Designing a nanobody against a CaMKII association-domain protein

The target is a calcium/calmodulin-dependent protein kinase II (CaMKII) association-domain-containing protein from Escherichia coli: MVSENYLSDAVLLPTVSNKARLTDAERVDYFEHFLAKKPTGKIDMRTIRLGCNKAIDTGTYTFTFADKSTVSARYTFTYAWDGKEWKISTHHSSAMPEG

The starting nanobody, numbered sequentially along its chain, is: QVQLVESGGGLVQAGGSLRLSCAASGRTFSINGMAWFRQAPGKEREFVAAVLLGVLTDYADSVKGRFTISRDNAKNTVFLQMNSLKPEDTAVYYCAAMKFLMLPEEDRFYDYWGQGTQVTVSS

All structures and binding effects here come from computation, not measurement.

1. Problem: True or false: with F100L and L101P in CDR3, the binder falls behind the starting design. Solution: True, it is predicted to bind less well. Binder F100 lies against target E85 and K87, and L101 makes a backbone hydrogen bond to target N5. The variant has no reliable pose to show which change matters, and the start remains the running best.

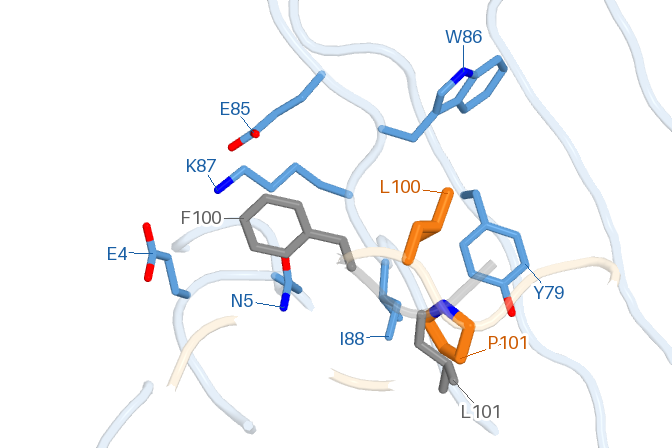
F100L and L101P near target N5, E85 and K87, with old side chains gray, new ones orange and target residues blue. These views use one predicted model apiece and draw its polar contacts as dashes; a bond that most other predictions lack is treated as absent in the text.

2. Problem: Is the variant with L52E in CDR2 and L101P a stronger binder than the running best, or a weaker one? Solution: Stronger, by prediction, and both substitutions are kept. Previously without a steady contact, position 52 forms a salt bridge with target R46, despite the like charge of target D57 nearby. The pose shifts: P101 leaves target N5 for the aromatic Y79 and W86, while binder L53 trades target V2 for N5, F77 and I88.

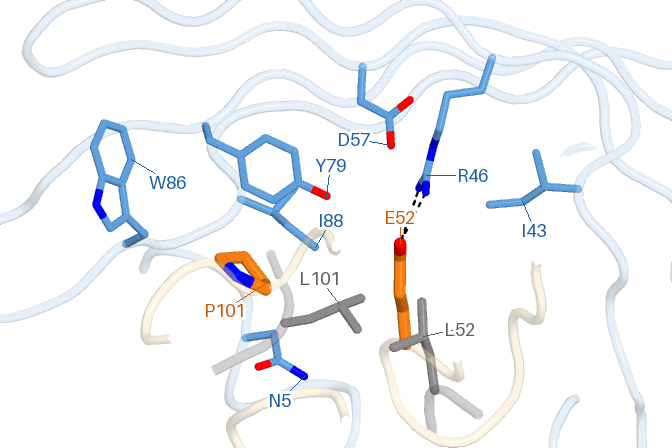
L52E and L101P with target R46, D57, Y79 and W86.

3. Problem: Would the CDR2 variant L53Q, L56M outcompete the running best? Solution: No, it is predicted to lose, and no dependable pose emerges. Binder L53 touches target F77 and I88, and L56 rests on G41, Y61, F63 and F77. Polar glutamine may suit this greasy surface poorly, though methionine could share the blame.

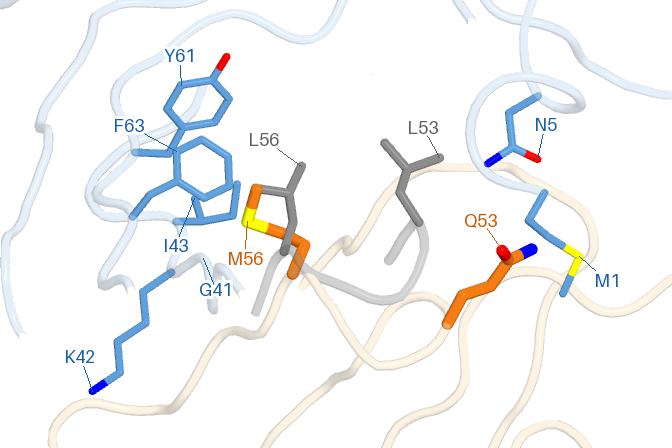
L53Q and L56M near target N5, G41, Y61 and F63.

4. Problem: Would S30T in CDR1 bind less well than the running best? Solution: No, about as well in the prediction, so serine stays. It only grazes target E4, and threonine finds no lasting partner.

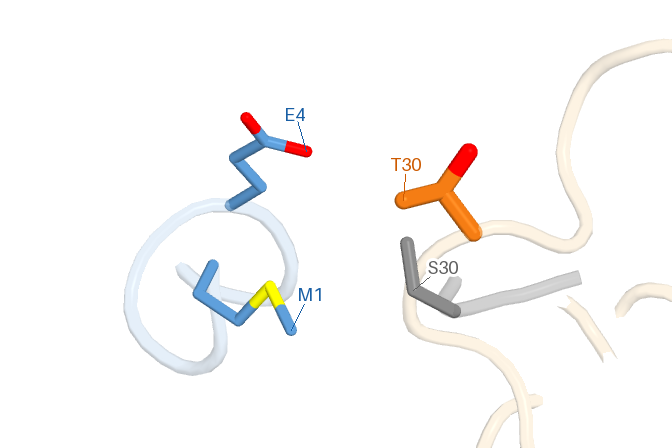
S30T near target M1 and E4.

5. Problem: Summarise the binding consequence of L53W with L56I. Solution: Predicted binding is reduced, and the pose becomes uncertain. Both replacements are hydrophobic, so greasiness alone seems insufficient. Bulky tryptophan or β-branched isoleucine may fit badly where the leucines meet target F77 and its neighbours.

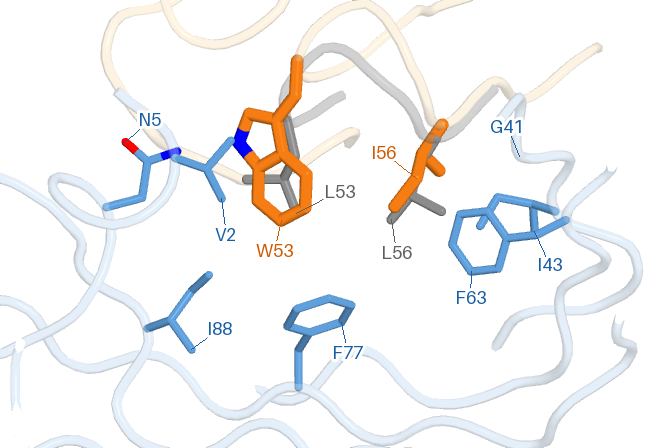
L53W and L56I near target F63, F77 and I88.

6. Problem: True or false: L53N with T57W binds less well than the running best. Solution: True, far less well by prediction, with no settled pose. Asparagine removes a hydrophobic side chain from target F77 and I88. Tryptophan might also disturb the backbone pairing of binder T57 with target strand residues G41 and I43.

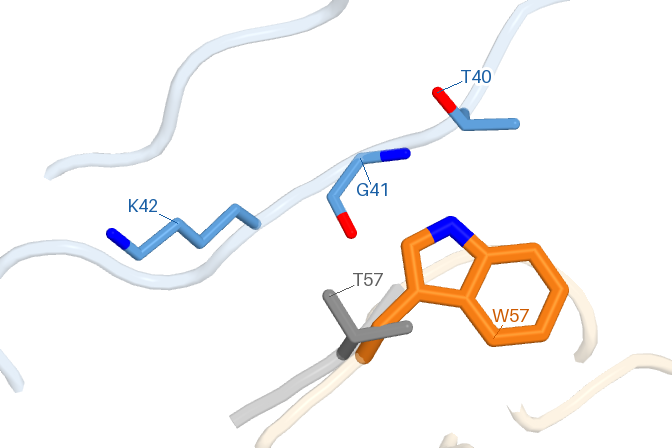
T57W beside target T40, G41 and K42.

7. Problem: Does M102Y with L103F in CDR3 make a stronger binder or a weaker one? Solution: A weaker one, as modelled. Binder M102 nestles against target I48, D57 and Y79, whereas tyrosine only brushes R46 and I48. Position 103 stays marginal. Despite some gains elsewhere, binder P101 loses target W86, suggesting that the rings unsettle the loop.

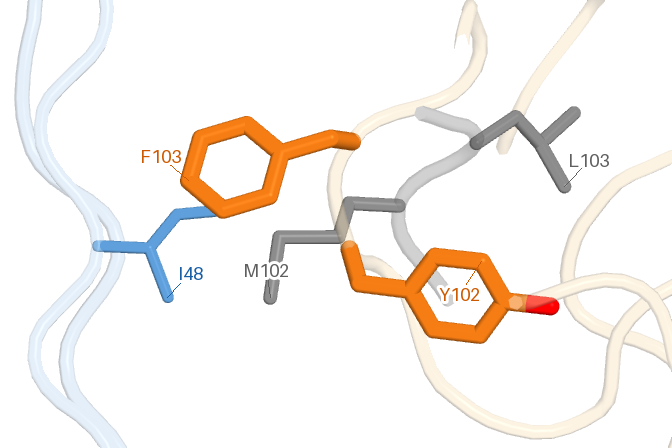
M102Y and L103F near target I48, with the old binder laid onto the new pose.

8. Problem: Would L53E with T57Y outcompete the running best? Solution: No, it is expected to lose. Glutamate brings charge to a largely hydrophobic site, and tyrosine adds bulk where the binder pairs with target G41. Without a trustworthy pose, both explanations remain guesses.

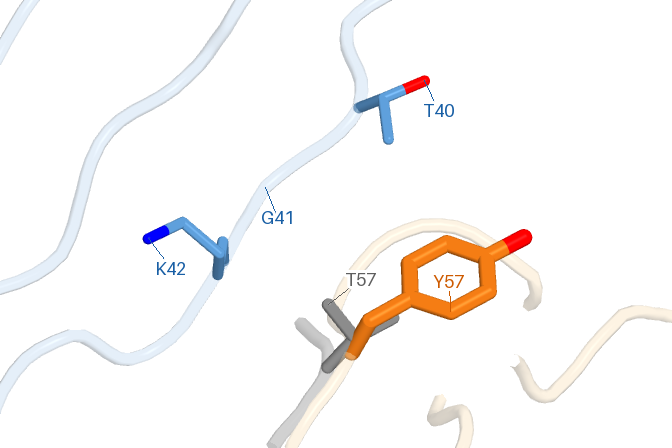
T57Y beside target T40, G41 and K42.

9. Problem: Would S30A bind less well than the running best? Solution: No, predicted binding is about the same, and serine again stays. The faint contact with target E4 goes, as does that of binder L53 with target I88. The serine hydroxyl appears dispensable.

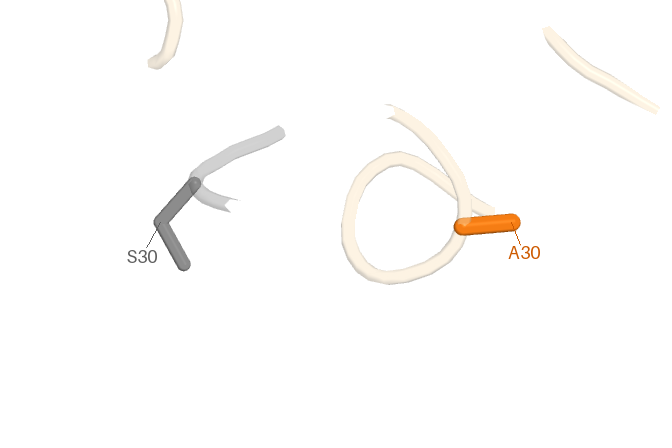
S30A, with the old binder laid onto the new pose and no target residue close enough to draw.

10. Problem: Summarise the effect of N32L in CDR1 with L103R. Solution: Predicted binding is enhanced, and both join the running best. Binder N32 has no stable contact in the preceding pose, but leucine settles against target N5 and Y79, plausibly burying nonpolar surface. Position 103 goes from grazing target R46 to no steady contact. The pose also shifts, bringing binder F29 onto target E85, so credit cannot be assigned to either substitution alone.

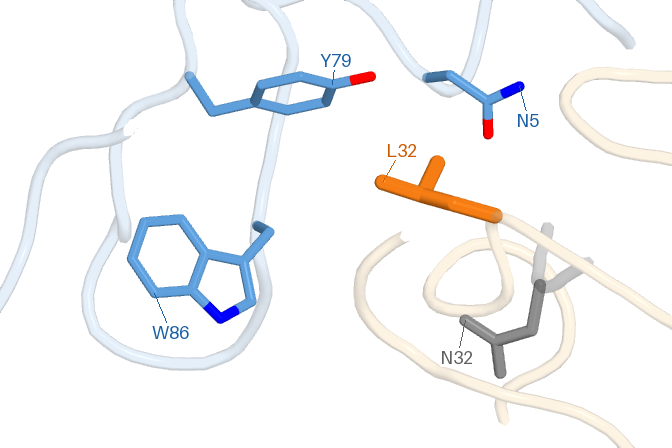
N32L with target N5, Y79 and W86.

11. Problem: True or false: with E52R, the binder no longer matches the running best. Solution: True, it is predicted to bind less well. The salt bridge to target R46 gives way to two neighbouring positive charges. New bridges, from R52 to target D57 and from binder D58 to target R46, apparently fail to compensate, and binder L32 loses target Y79. This single substitution argues for the acid at 52.

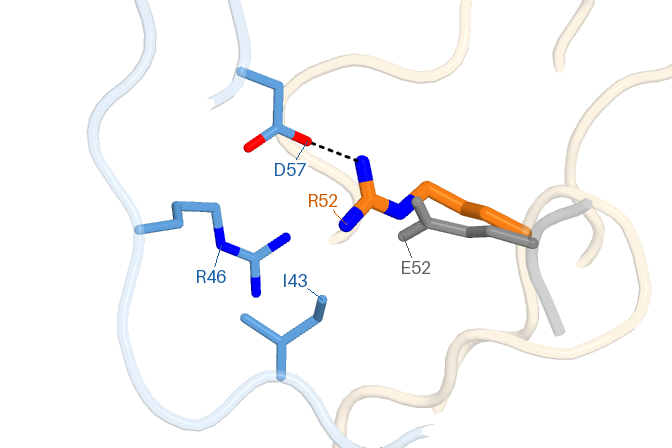
E52R with target I43, R46 and D57.

12. Problem: Is E52Y with M102F stronger or weaker than the running best? Solution: Weaker, as computed. Tyrosine leans on target I43 but gives up the R46 salt bridge. F102 keeps methionine's contact with target I48 and adds a backbone hydrogen bond to R46. The lost charge pair is a plausible cause, though it is not isolated here.

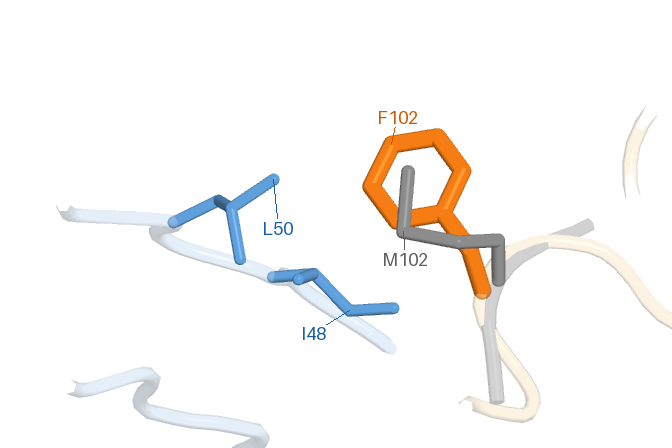
M102F near target I48 and L50.

13. Problem: Would F29S in CDR1 outcompete the running best? Solution: Yes, it is predicted to, and it is carried forward. Phenylalanine merely rests against target E85, whereas serine hydrogen-bonds to it. A hydroxyl probably suits this acidic loop residue better than a nonpolar ring does.

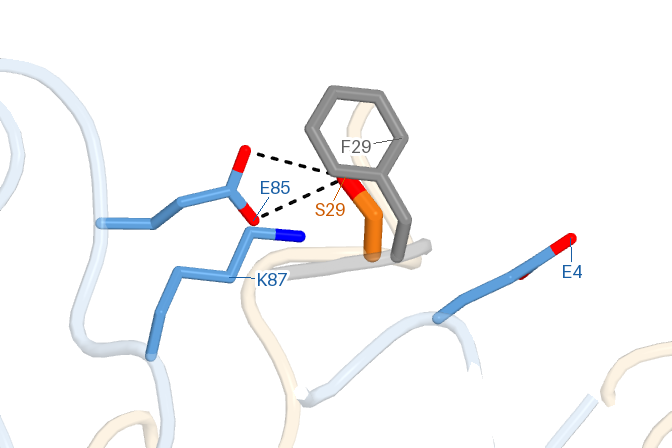
F29S with target E4, E85 and K87.

14. Problem: Would F100P with P101L bind less well than the running best? Solution: Yes, far less well by prediction. Binder F100 now spans target L50, A55, Y79 and W86, and proline retains only W86. L101 firms up a light contact with Y79. Lost packing may matter, but so may moving the proline, which changes where the loop's backbone is constrained.

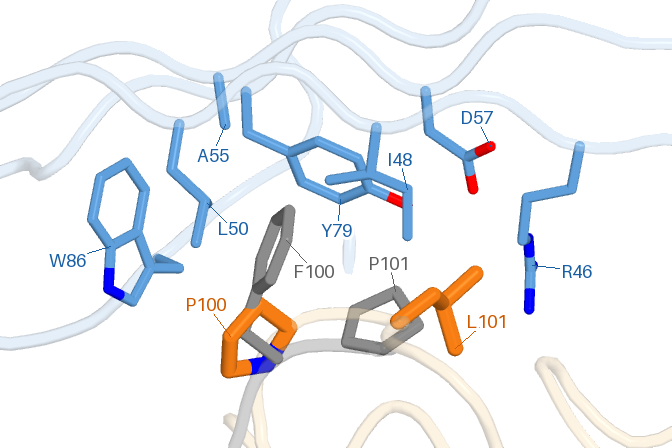
F100P and P101L with target L50, A55, Y79 and W86.

15. Problem: Summarise the binding consequence of L56F with T57V. Solution: Binding is predicted to improve, and both are kept. Binder F56 retains target G41, I43 and F63 and also reaches Y61 and F77, plausibly filling the aromatic patch more fully. Valine, similar in shape to threonine, loses one hydrogen bond to target G41 but preserves the backbone pairing and packs against T40.

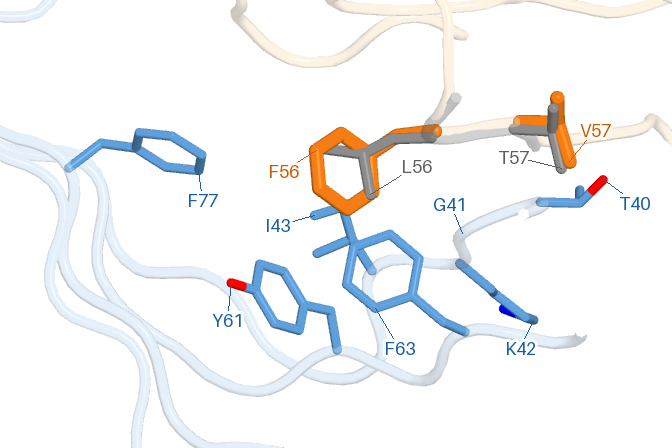
L56F and T57V with target T40, G41, I43, Y61, F63 and F77.

16. Problem: True or false: F56G with F100Y falls short of the running best. Solution: True, predicted binding is far weaker, and no convincing pose remains. Glycine strips away the ring that fills the patch around target F63, while tyrosine adds a hydroxyl to the ring lying on target L50, A55, Y79 and W86. Either could contribute.

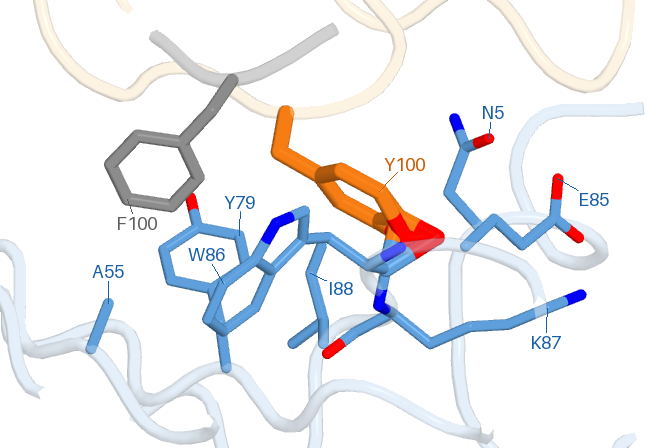
F100Y near target A55, Y79 and W86.

17. Problem: Does K99R with P101V in CDR3 strengthen or weaken binding? Solution: Neither; predicted binding is about equal, so the running best stands. Arginine skims target W86 as lysine does, along with W81. Valine, like proline, only brushes target R46 and I48. One set of light contacts largely replaces another.

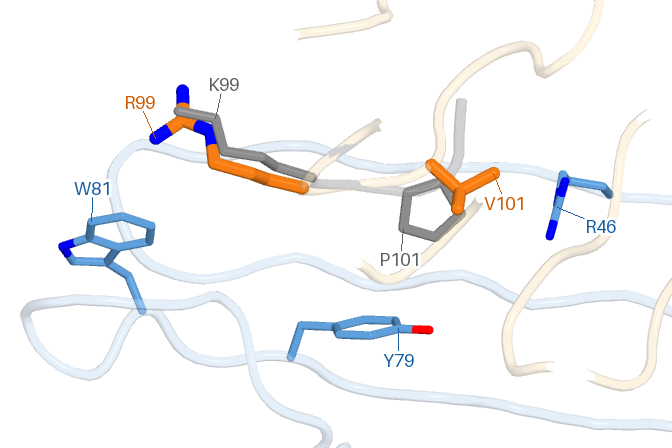
K99R and P101V near target R46, Y79 and W81.

18. Problem: Would S30G with F100V outcompete the running best? Solution: Yes, by prediction, and both are kept. Glycine gives up the backbone hydrogen bond that S30 now makes to target E85, and valine keeps only W86 of phenylalanine's partners. However, binder P101 gains packing on target L50 and Y79, and binder I31 gains a backbone hydrogen bond to target N5. The smaller residues may let the loops settle differently, although their own contacts do not explain the gain.

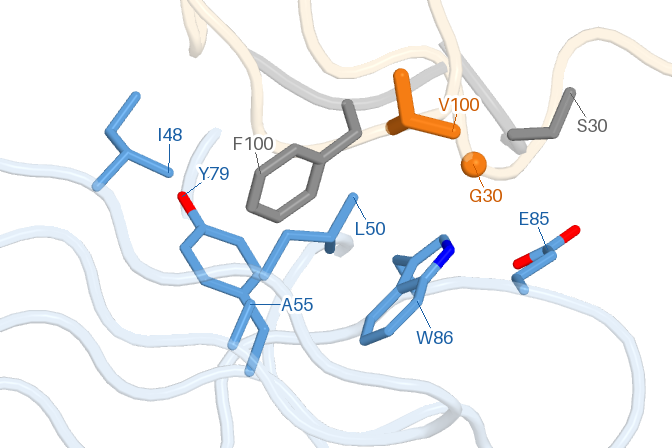
S30G and F100V with target L50, Y79, E85 and W86.

This variant is the best overall, with a confidently modelled interface and predicted binding far better than the start. It carries F29S, S30G, N32L, L52E, L56F, T57V, F100V, L101P and L103R: QVQLVESGGGLVQAGGSLRLSCAASGRTSGILGMAWFRQAPGKEREFVAAVELGVFVDYADSVKGRFTISRDNAKNTVFLQMNSLKPEDTAVYYCAAMKVPMRPEEDRFYDYWGQGTQVTVSS

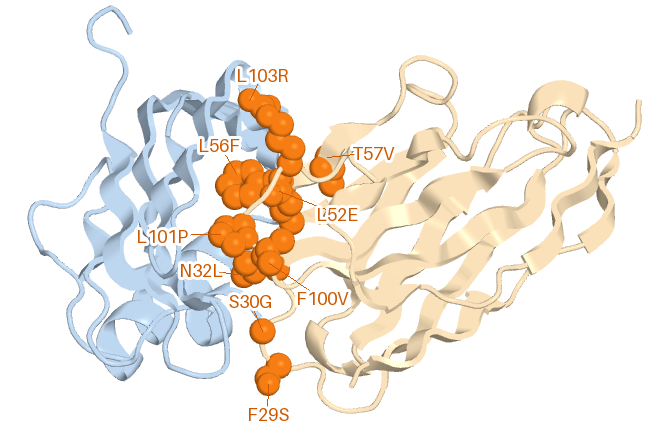
The final complex, with the target pale blue, the binder pale orange and side chains that differ from the start as orange spheres.

For this target, the predictions favor hydrophobic packing supported by a few polar contacts. In CDR2, they favor leucine at 53 against target F77 and I88, phenylalanine at 56 against I43, Y61, F63 and F77, and a compact residue at 57 that preserves backbone pairing with G41. The surface around target L50, Y79 and W86 is served by binder L32, V100, P101 and M102. The clearest single-substitution evidence favors an acid at 52, facing target R46, and serine at 29, facing target E85. Position 30 tolerates several small residues.

The predictions disfavor a positive charge at 52. They also caution against replacing L53, placing glycine at 56 or proline at 100, and putting aromatic rings at 57 or 102, although each of these is seen only alongside a second substitution.